Engineer: The target is a DUF6705 domain-containing protein from Chryseobacterium: MKNIIKSICFILVFITINNCNTQIHVSDPHIDKFTGTWKWGDNVNGLTLILKRENNIQPFKTDTNTLLDSLIGFHKINKNGQTTEDSTSYFNTNFNDKKQTCVGNSDNDDSNLLVLFMSHKGKGVRLKISFIDTTHIKITEVINREGARVIYPGQNPTDWSIDIPANIILTKQ

The starting minibinder is: MDDYKIEPGGDNWDYDSQLFFLRYLLKKFPNSKKYQELKELVKYLENQQAIKDAKAKREKDEKQ

In silico complex, binder last:
Amino acid sequence: MKNIIKSICFILVFITINNCNTQIHVSDPHIDKFTGTWKWGDNVNGLTLILKRENNIQPFKTDTNTLLDSLIGFHKINKNGQTTEDSTSYFNTNFNDKKQTCVGNSDNDDSNLLVLFMSHKGKGVRLKISFIDTTHIKITEVINREGARVIYPGQNPTDWSIDIPANIILTKQ
Amino acid sequence: MDDYKIEPGGDNWDYDSQLFFLRYLLKKFPNSKKYQELKELVKYLENQQAIKDAKAKREKDEKQ
Repeated sequence: MKNIIKSICFILVFITINNCNTQIHVSDPHIDKFTGTWKWGDNVNGLTLILKRENNIQPFKTDTNTLLDSLIGFHKINKNGQTTEDSTSYFNTNFNDKKQTCVGNSDNDDSNLLVLFMSHKGKGVRLKISFIDTTHIKITEVINREGARVIYPGQNPTDWSIDIPANIILTKQ
Repeated sequence: MDDYKIEPGGDNWDYDSQLFFLRYLLKKFPNSKKYQELKELVKYLENQQAIKDAKAKREKDEKQ
């Protein structure tokens, strides 16, 4: 049974019909310092983030009146000598290609704090990332998304474990 | 194929990334009727899933 998931997709489509003539564009002037390739660890245990700015992202497919300037990104995780997740080969793609595994914006109250949402084990994981200097950023928080994850029929139960430690510093490559 | 179940575009990550953007937009526009209606729908669907998860955990624990 897919009725609840179909209802979400269907409702997201219909909400845009009621938003005629009002356009919202949210800029984020504080994300440029987080762009680039950032690496912690090595090929045994490590994390690579490739982050780039993309302007005029349409986050809700049928809502042409909501646009964001955000980071999109790609990541690679090595654990115990294995590459367990790797989207970094898609770094040349745009938001609409739907290959990114990271999205993020600066915090509303702290322009030196990036809130990054990363795909990990099939669910979203929220990272808080502090800007240290032009060559160093620090992940200060790594937590699963809030709330239950809505699962399509036939999908496996969610693996809520997280393979990325908090309090790690990434170096710009 | 069965090993192709977690793709963008309607899969769990695409849904999760939309939740991120919705949360971000609600901080910017807390009184938007459009984003508030989406928030209430998401809350409803997540509560339904939380009930399913709690039931599955209880059944797993009772098998131990």

Analyst: Every structure and binding outcome here comes from computation rather than experiment.

Engineer: What does F20→D/K28→R/L38→Y do to the starting template?

Analyst: The predicted effect is strongly negative, and no reliable pose emerges. In the binder's first helix, F20 covered target V103, G104, V115 and F117. Putting a charge on that greasy patch is probably costly, though the other mutations may contribute.

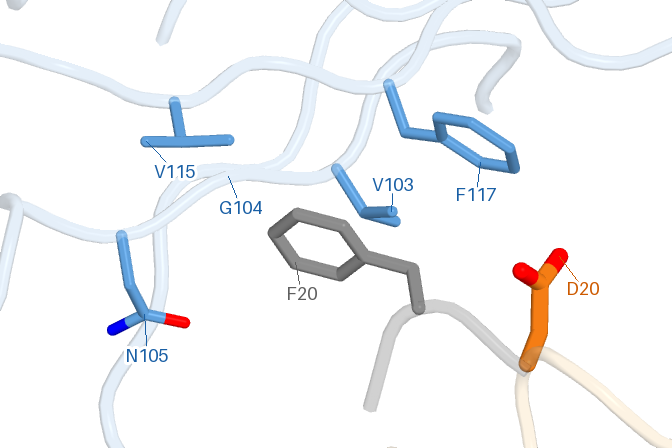
F20→D overlaid on the earlier pose near target V103, V115 and F117, with the old side chain gray, the new orange and target residues blue. Here and below, any dashes link polar atoms that lie close in one sampled model; the text goes by what most predictions agree on, which may be fewer bonds.

Engineer: And F21→N/L25→F/Y35→F, across both helices?

Analyst: That design comes out far behind in the prediction, with no dependable placement. Binder F21 lay against target P59, L68, F95 and V103, while L25 and Y35 met target F60 and T66. Asparagine may fill its site poorly, or F25 may crowd its own.

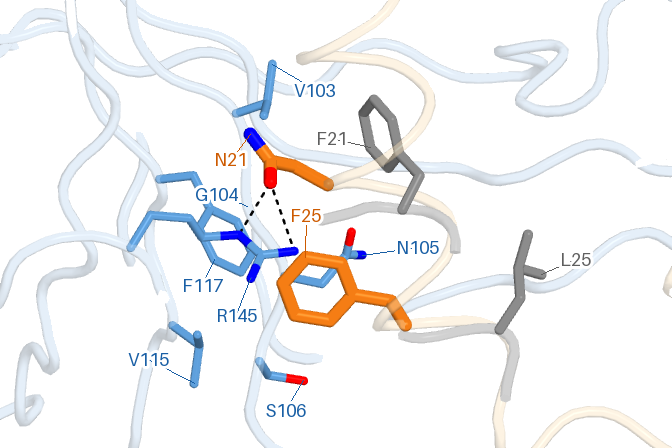
F21→N/L25→F, with target V103, V115 and F117.

Engineer: What about K34→R/Q49→M in the second helix?

Analyst: It is predicted to bind more weakly. Arginine keeps the salt bridge to target D63 and hydrogen bond to T66, but packs less against D63. Methionine loses glutamine's contact with target A148. The pose also shifts, separating binder Y24 from target L68.

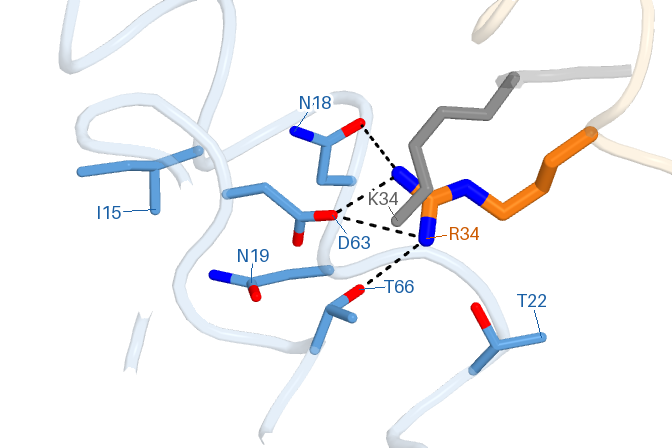
K34→R, with target D63 and T66.

Engineer: How does D16→I/F21→L fare in the first helix?

Analyst: The prediction is about level. Isoleucine trades a salt bridge to target R145 and a hydrogen bond to G124 for contact with F117. Leucine retains target P59, L68 and V103 but misses F95. New contacts from the binder's N-terminus may offset the losses.

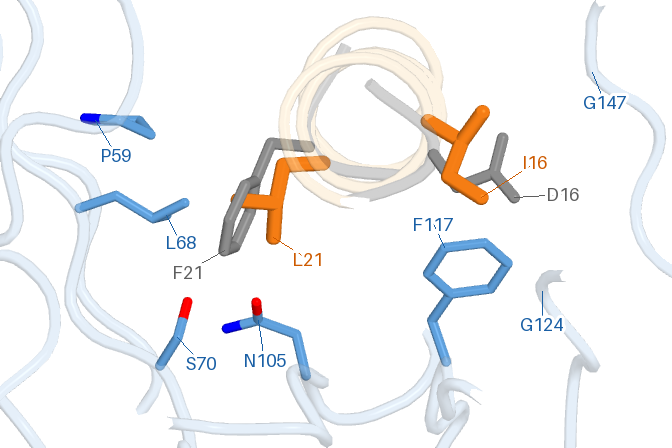
D16→I/F21→L, with target P59, L68 and F117.

Engineer: And D11→H/L38→V?

Analyst: The predicted effect is negative. Binder D11, in the loop before the first helix, had no steady partner; histidine reaches target K123 and forms a backbone hydrogen bond with G122. Valine still meets target I15. However, the pose moves and binder Y24 and L25 lose target L68, perhaps outweighing the gain.

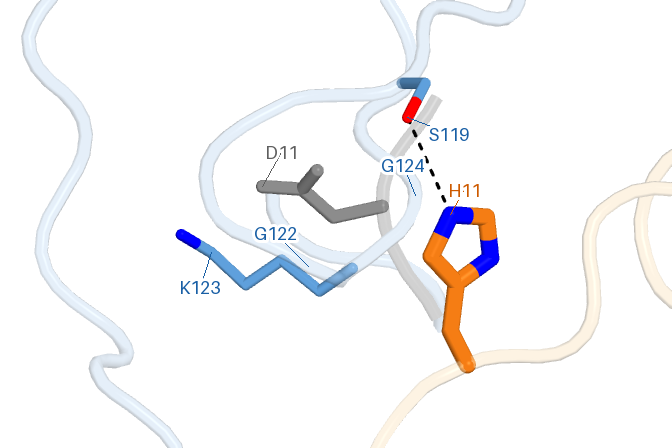
D11→H near target G122 and K123, with the old binder overlaid on the new pose.

Engineer: What about D11→L/L19→F/D61→E?

Analyst: This design is predicted to bind more tightly and becomes the template. Like histidine, L11 bonds to target G122's backbone and touches K123, but it also reaches F117 and S119. That added packing by a nonpolar side chain is the likeliest cause, since helical positions 19 and 61 have little or no target contact either way.

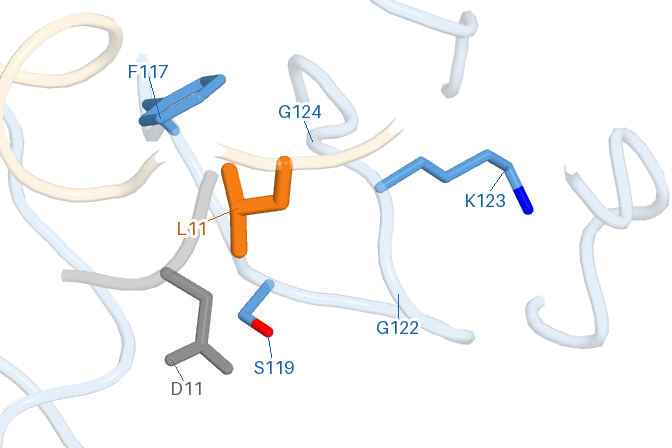
D11→L near target F117, S119 and G122, with the old binder overlaid on the new pose.

Engineer: On that template, D3→N/Y35→F?

Analyst: It comes out ahead in the prediction, and both mutations carry forward. Near the N-terminus, position 3 only grazes the area around target P153, before and after. F35 still rests against target T66 but loses tyrosine's hydrogen bond. These contacts don't explain the gain.

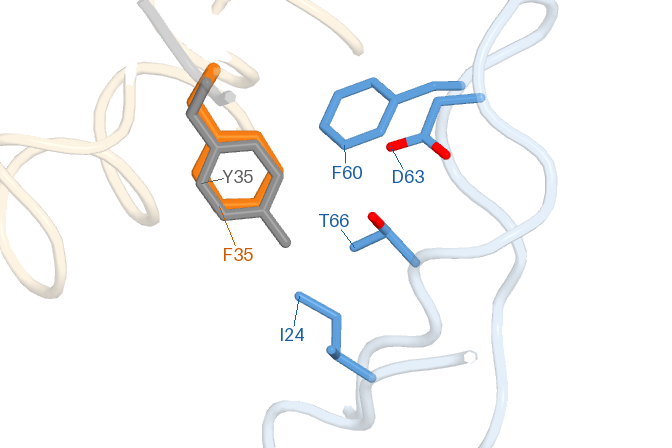
Y35→F, with target F60 and T66.

Engineer: And D14→L/R58→K, one in each helix?

Analyst: It is predicted to bind much more weakly. Binder D14 formed salt bridges with target K61 and K98, whereas leucine merely touches K98. Position 58 keeps its contact with target Y152, so lost charge pairing seems the likelier cause. Binder L11 also loses its bond to target G122.

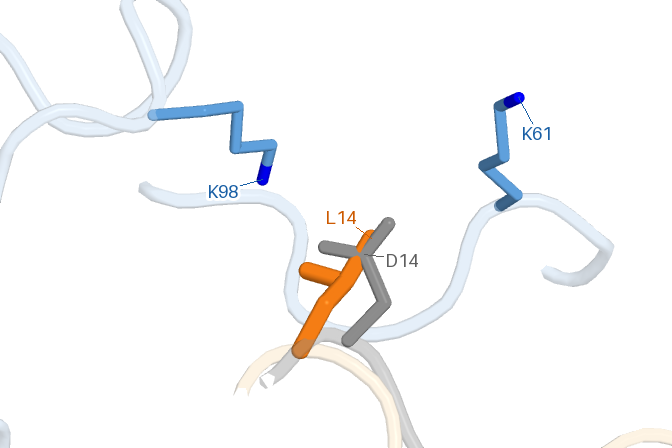
D14→L, with target K61 and K98.

Engineer: What does E7→I/E46→R do?

Analyst: The predicted effect is positive, making this the template. In the binder's strand, I7 keeps the backbone bond to target R149 and contact with I151, and now also lies against R149. In the second helix, R46 adds target G147 to A148. Binder P8 and G9 gain backbone hydrogen bonds too, suggesting a better-seated segment, though neither mutation is isolated.

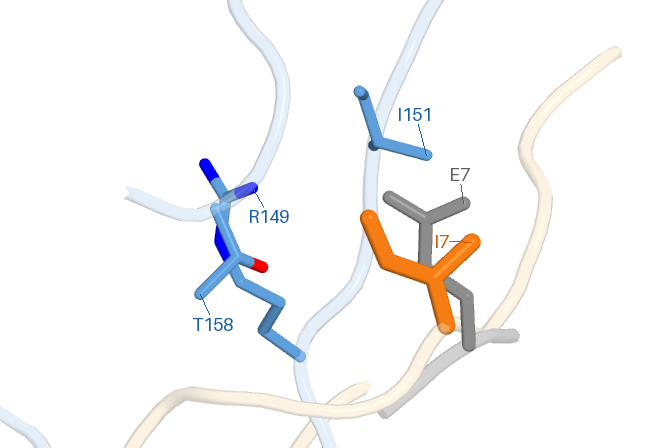
E7→I, with target R149, I151 and T158.

Engineer: How about A54→G/R58→Y, late in the second helix?

Analyst: That falls behind in the prediction. Glycine loses alanine's contact with target V150, and tyrosine loses arginine's with Y152. Binder Y4 lets go of both as well. Glycine may also loosen the helix.

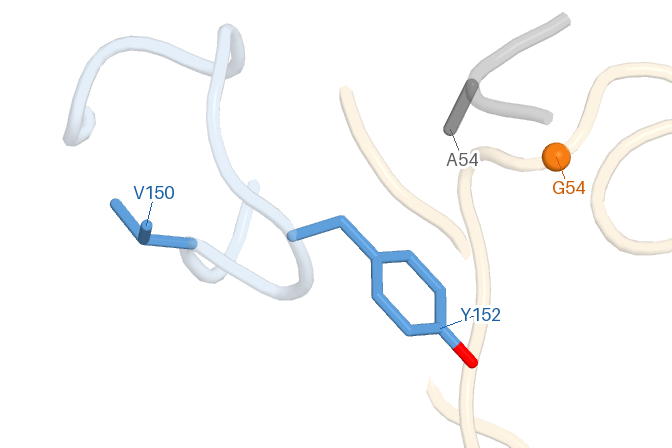
A54→G, with target V150 and Y152.

Engineer: And Y4→W/P8→W/K28→Q?

Analyst: The predicted effect is sharply negative, leaving the pose uncertain. In the binder's loops, Y4 touched target V150 and Y152, and P8 nestled against target E146 and W160. Tryptophans may be too bulky there, and binder K28's hydrogen bond to target N108 is also at risk.

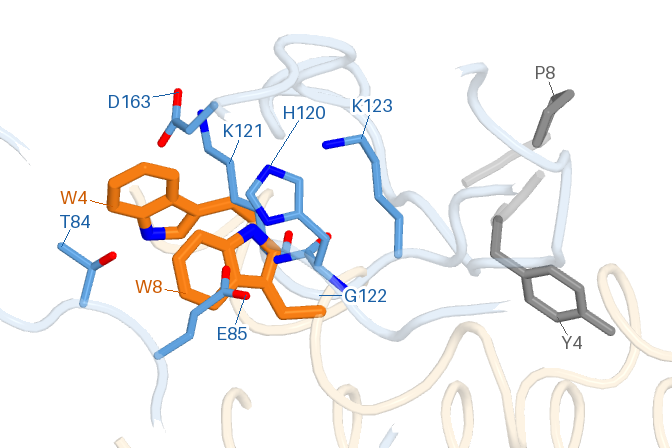
Y4→W/P8→W overlaid on the earlier pose, with target H120, K121 and K123.

Engineer: What about F21→H/R23→E in the first helix?

Analyst: Predicted binding is essentially unchanged. Histidine keeps most of phenylalanine's contacts, losing target F95 but hydrogen bonding to S70. Glutamate replaces a like-charge encounter with target R145 by a salt bridge, yet brings the design no net advantage.

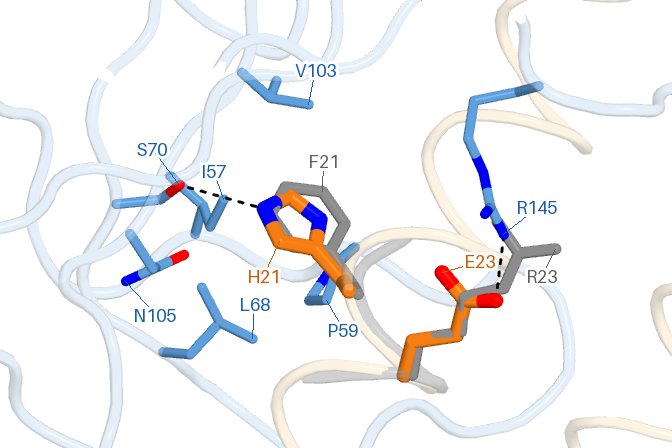
F21→H/R23→E, with target L68, S70 and R145.

Engineer: And K5→E/R23→E?

Analyst: It ties with the template in the prediction. Strand position 5 bonds to target I151 through its backbone, which either residue can do. The salt bridge to target R145 appears again, so it seems to be worth little, perhaps because water competes for the charges.

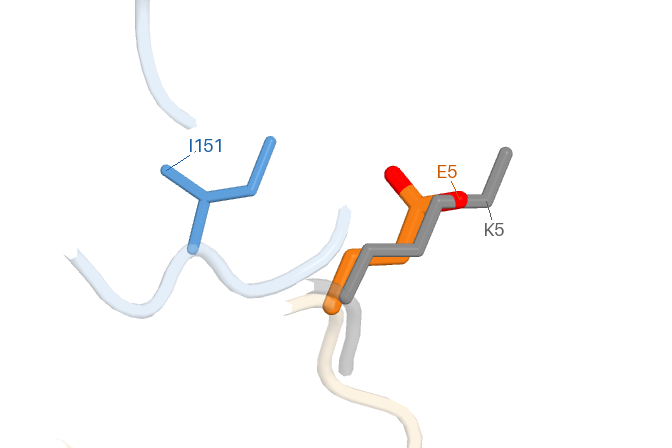
K5→E, with target I151.

Engineer: How does I7→Y/K28→R fare?

Analyst: The predicted effect is neutral. Tyrosine preserves the backbone bond to target R149 and contact with I151, but loses the packing against R149. Arginine stays against target V26 and N108, moving its hydrogen bond from N108 to S27's backbone. Gains and losses elsewhere may cancel.

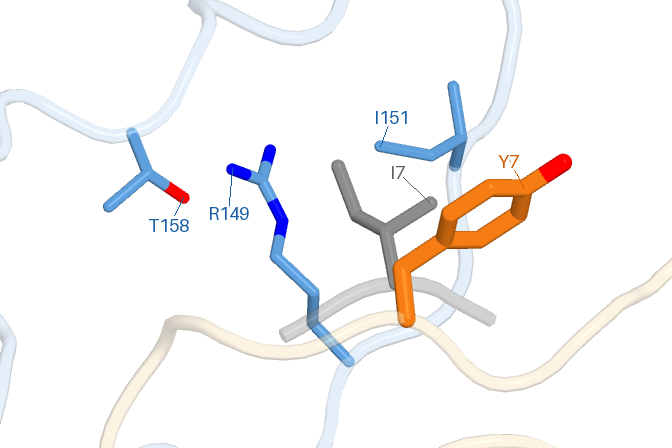
I7→Y, with target R149 and I151.

Engineer: What about P8→L/G10→D/W13→L?

Analyst: It is predicted to bind far more weakly. Early in the first helix, W13 spanned target Q100 to V103 and F117 to S119; in the shifted pose, the smaller leucine meets only F95. Position 8 loses target E146, T158 and W160, and aspartate may not fit glycine's place in the loop. Any of these could matter.

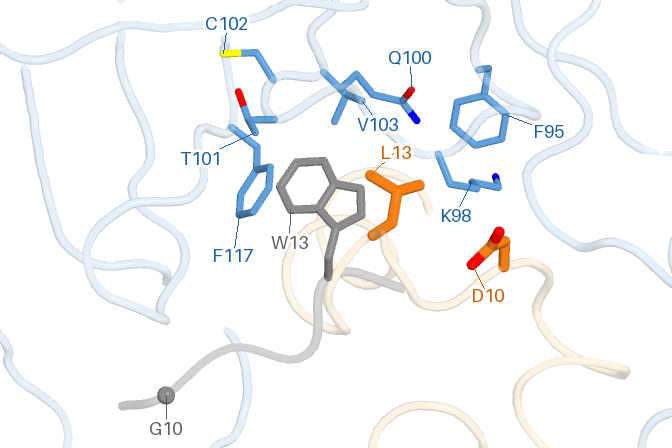
G10→D/W13→L, with target F95, Q100, V103 and F117.

Engineer: And R46→E/R58→Y?

Analyst: This design comes out behind in the prediction. Tyrosine keeps target Y152 this time, while glutamate keeps A148 but loses G147. Binder G9 exchanges backbone bonds to target E146 and A148 for bonding to G147, hinting that R46 helps seat that loop.

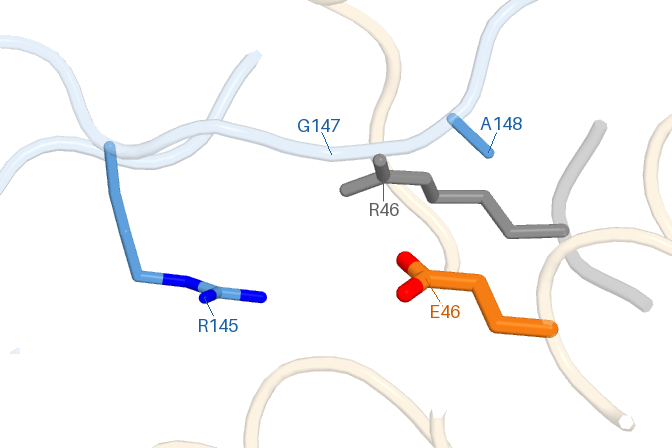
R46→E, with target G147 and A148.

Engineer: What does R23→E/A54→G/R58→Y do?

Analyst: The predicted effect is negative. None of the new residues holds a steady contact, so they give up target R145, V150 and Y152, respectively. Binder Y4 detaches again. This resembles A54→G/R58→Y alone, which points to that pair.

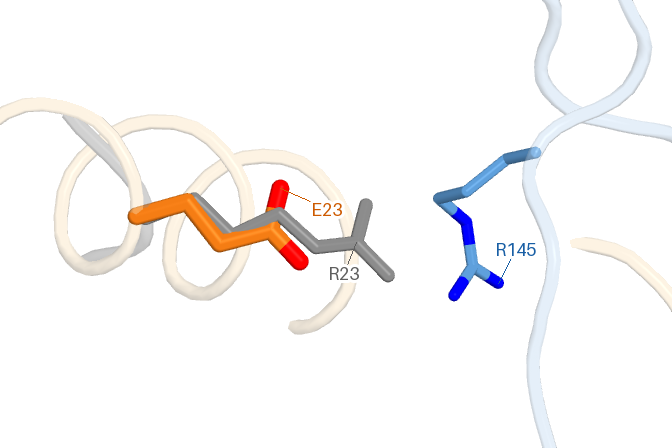
R23→E, with target R145.

Engineer: Which design is best overall?

Analyst: The template carrying D3→N/E7→I/D11→L/L19→F/Y35→F/E46→R/D61→E. It has a confidently modelled interface and is predicted to bind far more tightly than the start: MDNYKIIPGGLNWDYDSQFFFLRYLLKKFPNSKKFQELKELVKYLRNQQAIKDAKAKREKEEKQ

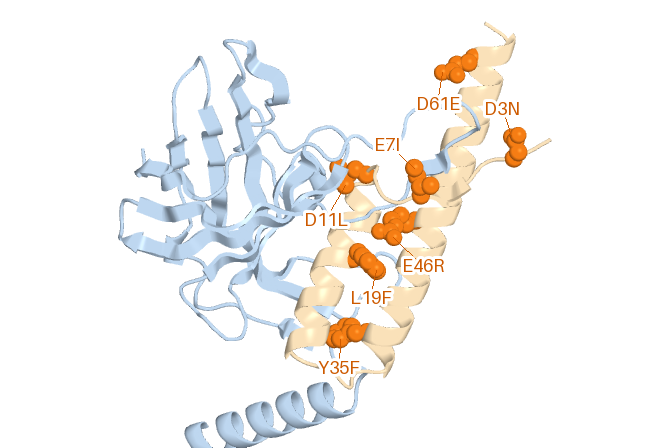
The final complex, with the target pale blue, the binder pale orange and side chains that differ from the start as orange spheres.

Engineer: So what does this target want from a binder?

Analyst: The predictions favor a helix with a large hydrophobic face: W13 and F20 over target V103 and F117, and F21 and L25 against target F60 and L68. Position 21 has some latitude, since leucine and histidine both appear in neutral designs. Beside that face, they favor an acidic residue at 14 near target K61 and leucine at 11 reaching target F117.

They also favor backbone pairing of binder positions 5, 7 and 9 along target E146 to I151, supported by binder I7, P8 and R46, with binder Y4, A54 and R58 covering target V150 and Y152. Pairing position 23 with target R145 offers no evident gain.

The changes to avoid appear to be a charge at binder position 20, a smaller residue at 13, loss of the acid at 14, replacement of P8, and A54→G with R58→Y. Because the mutations come in groups, each individual preference remains an inference.